User: Which surface does the minibinder cover on this Achromobacter recombinase, or what may be one domain of it?

Target sequence: MKGKPRTAVERRFHDLLCSVVGCAACRFGHSVVTHHVSVHHMRGRTRPGVQFFVLPLCAGHHQKGTGASWMKSVHEDKAEFVTRYGTQEHLLRLCVMFVLARGHNVPDAALCAAGIDPQVAAAALAMRQEGEGGAS

Starting binder sequence: MTKKERRKYLKFRLKQSQEFIKFTIRMLKGLDRMKKRDGKLTKQRAEVLETVELLYVAQKRNVKKFKKELAK

In silico complex, binder last:
Amino acid sequence: MKGKPRTAVERRFHDLLCSVVGCAACRFGHSVVTHHVSVHHMRGRTRPGVQFFVLPLCAGHHQKGTGASWMKSVHEDKAEFVTRYGTQEHLLRLCVMFVLARGHNVPDAALCAAGIDPQVAAAALAMRQEGEGGAS
Amino acid sequence: MTKKERRKYLKFRLKQSQEFIKFTIRMLKGLDRMKKRDGKLTKQRAEVLETVELLYVAQKRNVKKFKKELAK
């Protein structure tokens, strides 16, 4: 049972990352927003649960030889990428926290992949909802 | 984009960053309460704390940038 299509939950999580965060390296590493991104799989594509171990990255940060020289691509030089932007796990945590901060829920599997305590995430969502004034 | 449209966009971005800062402050306070309650943070919560601090700093920088742009 290999190469299964993404579930609706997985697809929606990927879409949230791409539309809300954009390129994680651009946003958190360079303070630049771009939504011209693709999904990078941190754990390959064949292992169970891999669709939640993902980063949204622009071509320059994702693929070999596509970015400016000051961009560190994860596929070109992973060690330099980690030095400049932090570990992939750190960036995933930033992405999920950013999505939560923008008022979006994420599946529990994404919280687990990001290393975020569900109690912490629930508190963040409750505080965001109170700040928006809530529907009656 | 007209000057009026750009100012409206910048005000929107500024407000988003300010609300994000309020969220990160609430998270920092919550993590501090957990630390005081438990005597320490778990490794998982300590990693979340580091992430929230980085997000706070990034959003403070954005607020400064957007205010500077709006002052032009």

Expert: The site is mostly helical. It includes nonpolar target residues such as L94, M97, F98 and V120, the arginines R27, R93, R102 and R128, and loops around S31 and D117. All structures and binding effects here come from computation, and none is measured. The starting binder has no reliably predicted placement. It is the first template, meaning the best design so far, against which a variant is compared.

User: What do F23→M and R26→S do together in the binder's first helix?

Expert: Predicted binding is weaker. The pair removes an aromatic ring and a positive charge, but neither design docks reliably, so contacts cannot explain the loss.

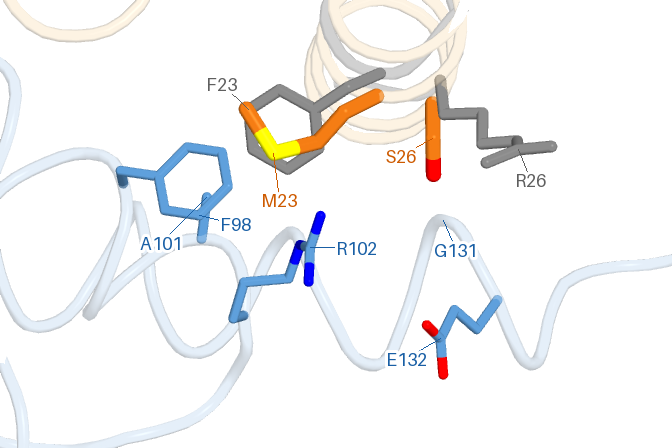
F23→M and R26→S near target F98, A101 and R102, with the old binder laid onto the new pose, old side chains gray, new ones orange and target residues blue. Dashes in these pictures mark polar contacts in a single prediction; the text counts only contacts that most of the models share.

User: And Q44→H, in the binder's second helix?

Expert: The modelled interface deteriorates. A flexible amide gives way to a stiffer ring, with the binder's position uncertain before and after.

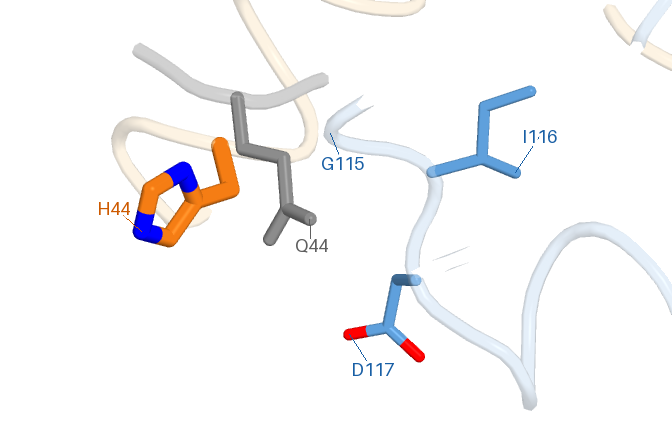
Q44→H beside target G115, I116 and D117.

User: How does T51→A fare in that same helix?

Expert: It is computed to be unfavorable. Alanine lacks threonine's hydroxyl and branching, though without a settled pose I cannot say which matters.

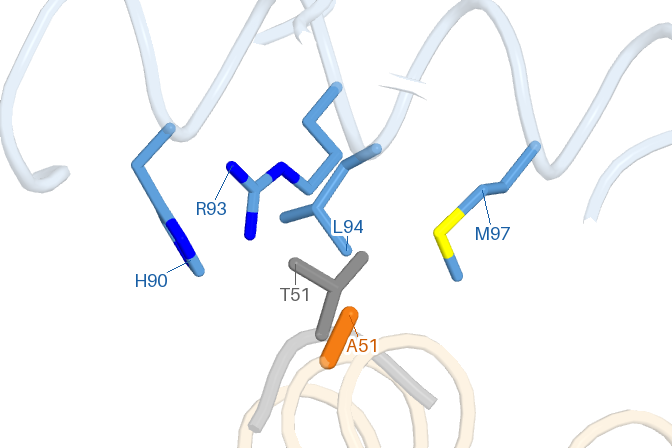
T51→A with target H90, R93, L94 and M97.

User: What about F23→V?

Expert: Predicted binding weakens. Valine is still nonpolar, but it is much smaller and less suited to a helix. The docking remains unresolved.

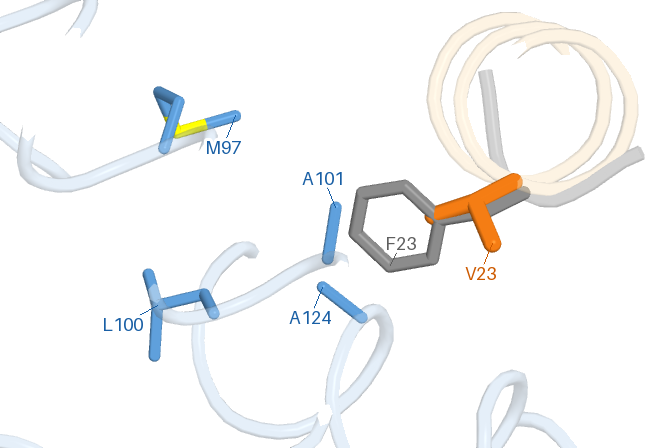
F23→V with target M97, L100, A101 and A124.

User: What happens with the charge reversal R45→E in the second helix?

Expert: The modelled interface deteriorates. Neither the arginine nor the glutamate has a dependable partner in these models, so the cause is open.

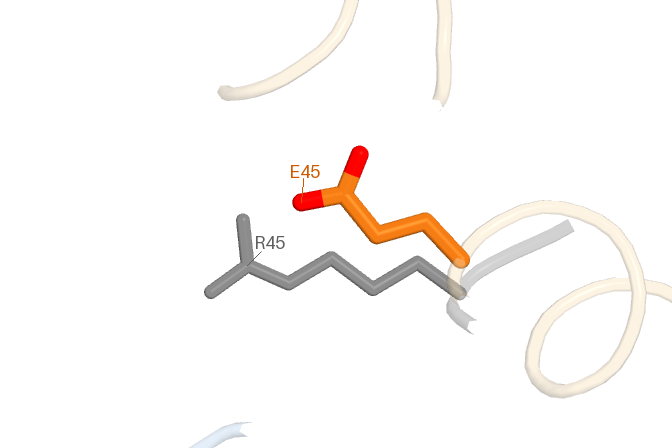
R45→E, with the old binder laid onto the new pose and no target residue near enough to draw.

User: And F23→M by itself?

Expert: This is unfavorable in the predictions, so the earlier pair's loss need not depend on R26→S. A flexible chain may be a poor substitute for the flat ring, although neither pose is trustworthy.

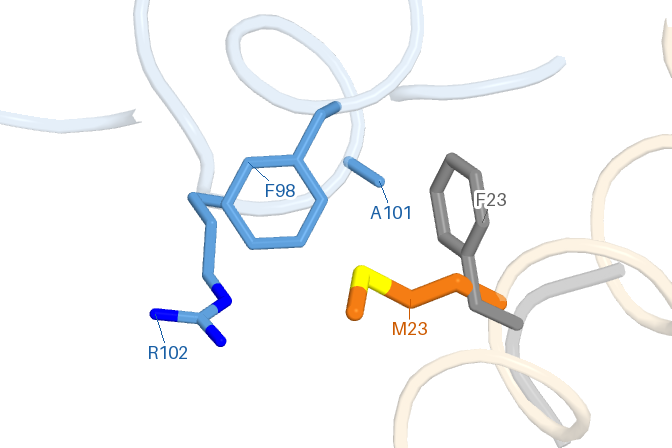
F23→M near target F98, A101 and R102, with the old binder laid onto the new pose.

User: What does E47→F do in the second helix?

Expert: Predicted binding is weaker. Trading the negative charge for a bulky ring leaves the binder without a definite placement.

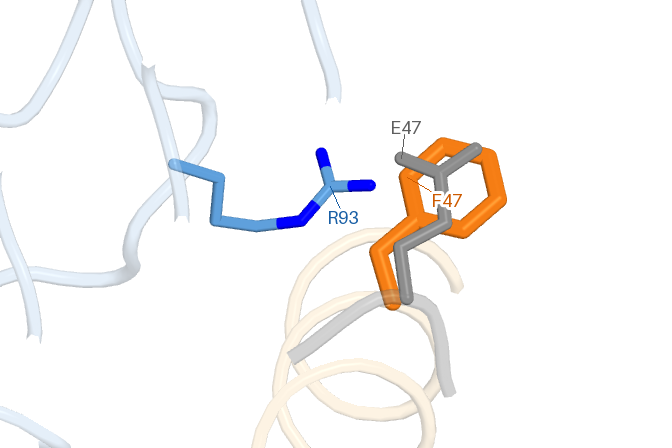
E47→F beside target R93.

User: How about F20→Y in the first helix, together with E47→K?

Expert: The pair is computed to be unfavorable. One substitution adds a hydroxyl and the other reverses a charge. Their effects cannot be separated, and the pose stays uncertain.

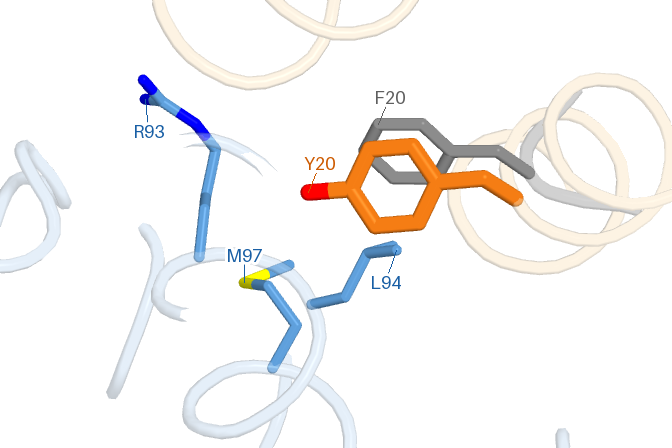
F20→Y near target R93, L94 and M97, with the old binder laid onto the new pose.

User: And V48→A, in the second helix?

Expert: The modelled interface deteriorates. Alanine offers less nonpolar surface, but there are no reliable contacts to show whether that is the reason.

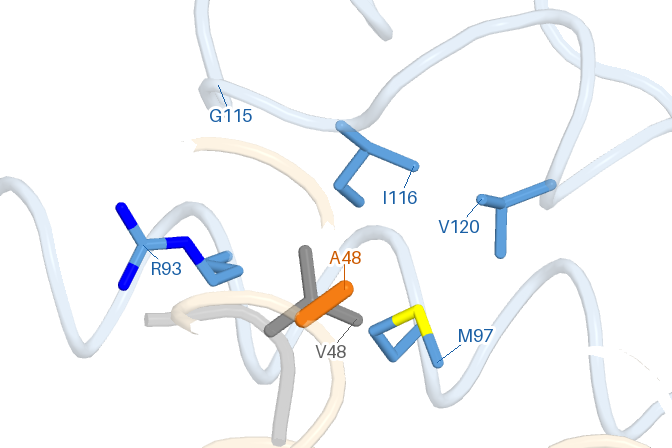
V48→A with target R93, M97, I116 and V120.

User: What comes of F23→E with L55→D, one in each helix?

Expert: Weaker binding is predicted. Two hydrophobic side chains become acids, which are costly to bury, though the unresolved docking cannot confirm that cost here.

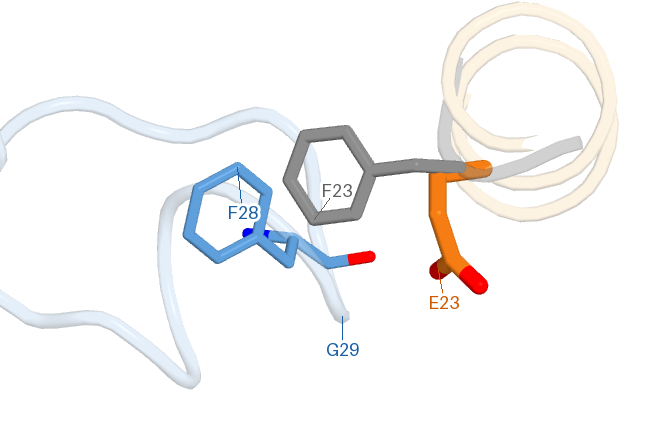
F23→E near target F28 and G29, with the old binder laid onto the new pose.

User: And F23→M with L55→I?

Expert: This combination is computed to be unfavorable, again without a clear pose. F23→M already loses on its own, so little can be concluded about the isoleucine.

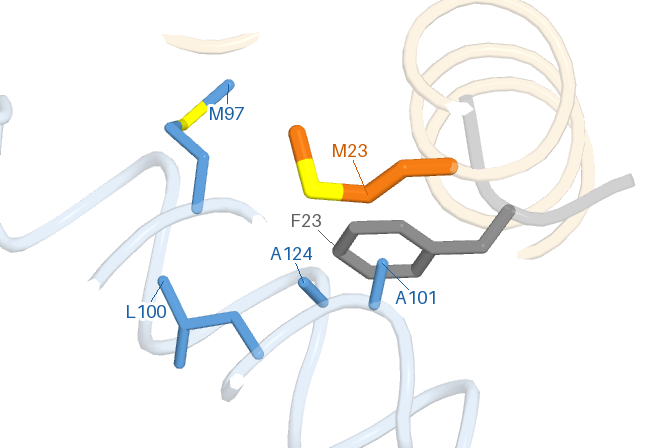
F23→M with target M97, L100, A101 and A124.

User: What about M27→E in the first helix with R61→L in the second?

Expert: The modelled interface deteriorates. Both make the binder more negative, but its placement is too uncertain to assign the loss to either.

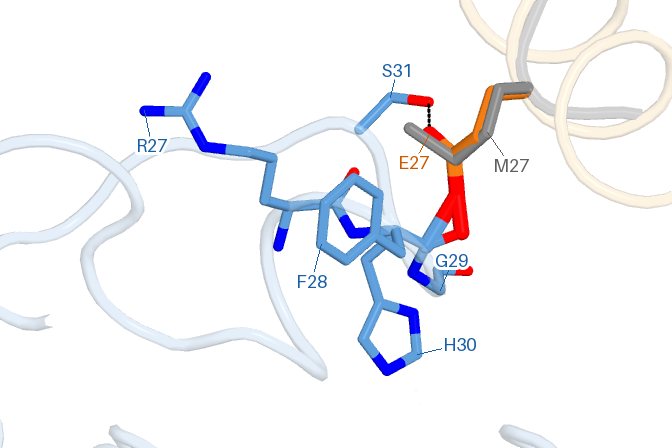
M27→E near target R27, F28 and S31, with the old binder laid onto the new pose.

User: How does M27→Y compare?

Expert: Predicted binding is about unchanged. The aromatic side chain seems tolerated but does not settle the docking, and the starting design remains the template.

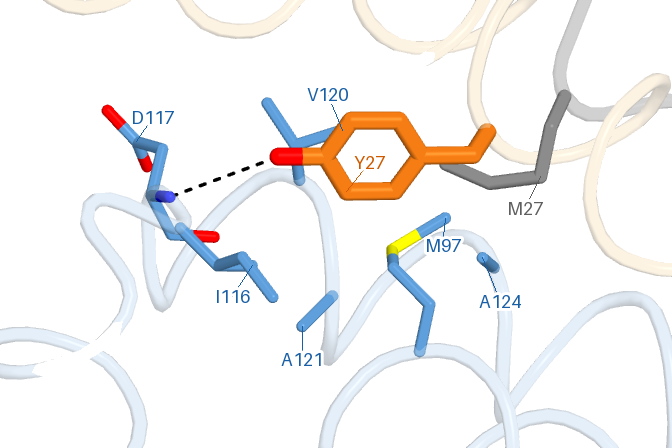
M27→Y with target M97, I116, V120 and A124.

User: What does E47→A do?

Expert: The modelled interface improves. The binder now has a credible placement, in which A47 just grazes target R93. Since phenylalanine here loses, as does lysine alongside F20→Y, removing the negative charge seems insufficient. I infer that a small, helix-favoring residue fits better beside R93, though so light a contact does not fully explain the gain. This variant becomes the template.

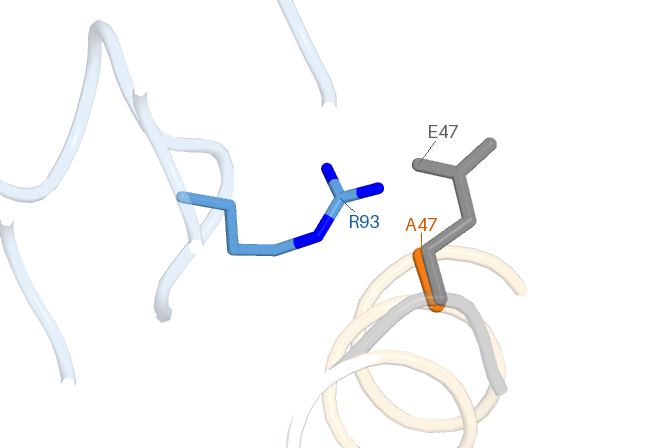
E47→A beside target R93.

User: On that template, what about F20→S?

Expert: Predicted binding is much stronger. Binder F20 lies against target F98 and A101, whereas serine keeps the A101 contact and adds a hydrogen bond to its backbone. Elsewhere, binder A47 settles against target R93, and binder L55 shifts from target F28 to F98. Binder R13 also nears target R102, a potentially repulsive pairing.

Losing the ring plausibly lets the helices seat better, which would fit the earlier loss with the bulky tyrosine, although that variant has a second substitution. S20 joins A47 in the template.

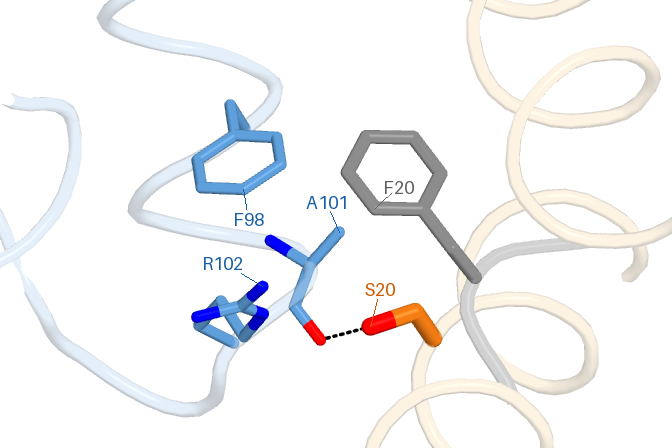
F20→S with target F98, A101 and R102.

User: And F23→Y?

Expert: The modelled interface deteriorates sharply. In the template, binder F23 rests on a nonpolar patch of target M97, L100, A101 and A124. With tyrosine, the binder no longer docks reliably. The added hydroxyl probably lacks room or a polar partner. Together with the methionine and valine results, this suggests that the patch suits phenylalanine's particular size and shape. F23 stays.

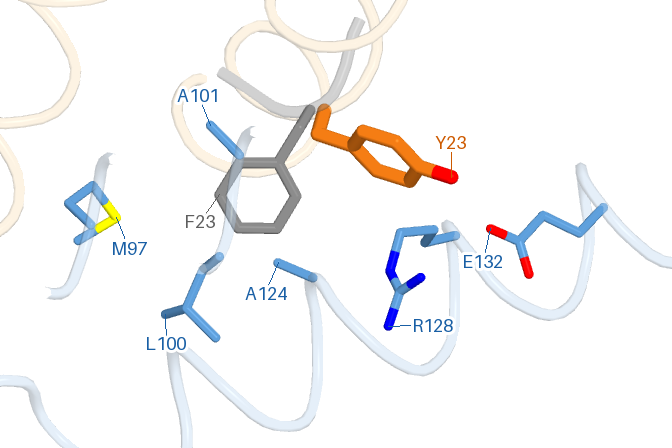
F23→Y laid onto the earlier design's pose, with target M97, L100, A101 and A124.

User: What happens with R26→Q and L55→F?

Expert: The pair is computed to be unfavorable. Binder R26 contacts target M127, and glutamine reaches both M127 and A124. Binder L55 lies on target L94, M97 and F98, and phenylalanine adds F28 and A101. Binder F23 also picks up target R128, but the backbone hydrogen bond between binder A47 and target R93 disappears.

Wider contact is therefore no guarantee of a better predicted fit. The larger ring may displace the second helix, but R26→Q could equally be responsible. Neither is kept.

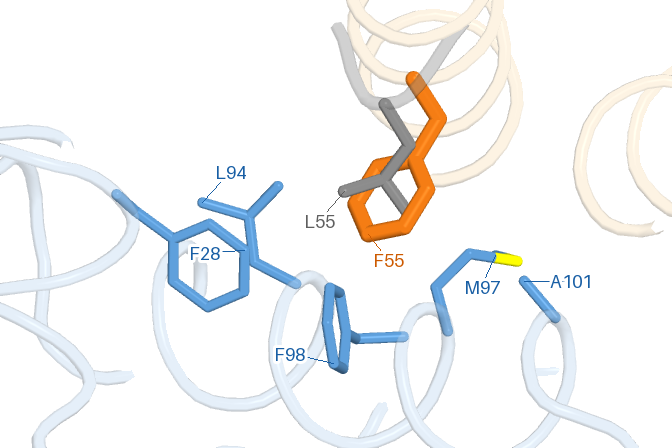
L55→F with target F28, L94, M97, F98 and A101.

User: And L55→S with Q59→E, both in the second helix?

Expert: Predicted binding is stronger. Serine gives up leucine's packing against target L94, M97 and F98, only brushing the first two. Binder Q59 skims target F98, while glutamate has no lasting contact.

The first helix changes partners too. Binder R13 leaves target R102 and forms hydrogen bonds to the side chain and backbone of target S31, though it now sits near another positive residue, target R27. Binder S20 loses its hydrogen bond and packing with target A101. The gain may come from this reseating, and neither substitution can be credited alone. Both are carried forward.

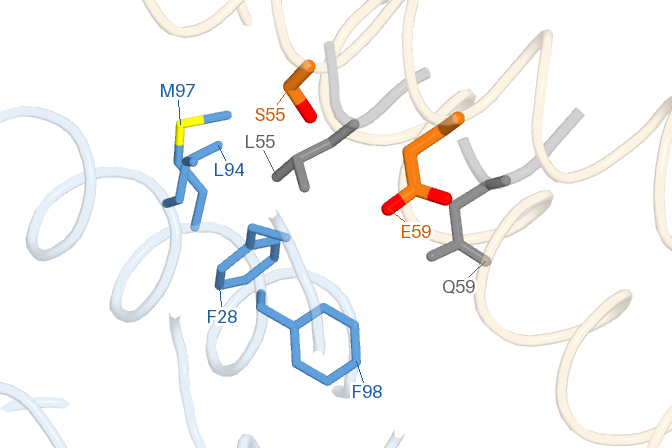
L55→S and Q59→E with target F28, L94, M97 and F98.

User: Which design is best overall?

Expert: The one carrying F20→S, E47→A, L55→S and Q59→E. Its predicted binding is far stronger than that of the start, and its interface is modelled with confidence.

Final binder sequence: MTKKERRKYLKFRLKQSQESIKFTIRMLKGLDRMKKRDGKLTKQRAAVLETVELSYVAEKRNVKKFKKELAK

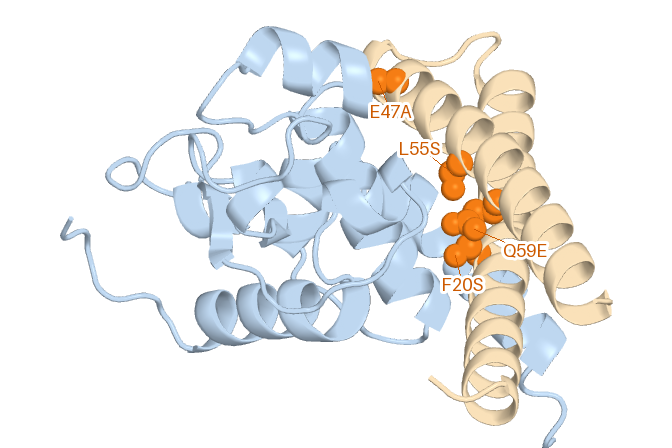
The whole final complex, with the target pale blue, the binder pale orange and the side chains that differ from the start as orange spheres.

User: So what does this target want from a binder?

Expert: The predictions favor a nonpolar center with polar contacts around it. Binder F23 has the clearest support, covering target M97, L100, A101 and A124. Around it in the final model, binder M27 and V52 meet target M97, binder L31 and M34 meet target V120, and binder V48 meets target I116.

At the rim, binder R45 forms a salt bridge with target D117, and binder E19 forms one with target R102. Binder T51 hydrogen-bonds to target H90 and R93, and binder Q44 to the backbone of target G115. These roles may explain the early losses at binder positions 44, 45, 48 and 51, although those variants lack reliable poses. Further hydrogen bonds join binder R13, N62 and K65 to target S31, binder Q16 to target R27, and binder R37 to target Q119, but no variant tests these binder positions.

The predictions also favor small side chains at binder positions 20 and 47, and serine at 55 when paired with glutamate at 59. They argue against replacing F23, even with tyrosine, against reversing the charge at 45, and against adding bulk at 47 or assuming that more contact means a better fit.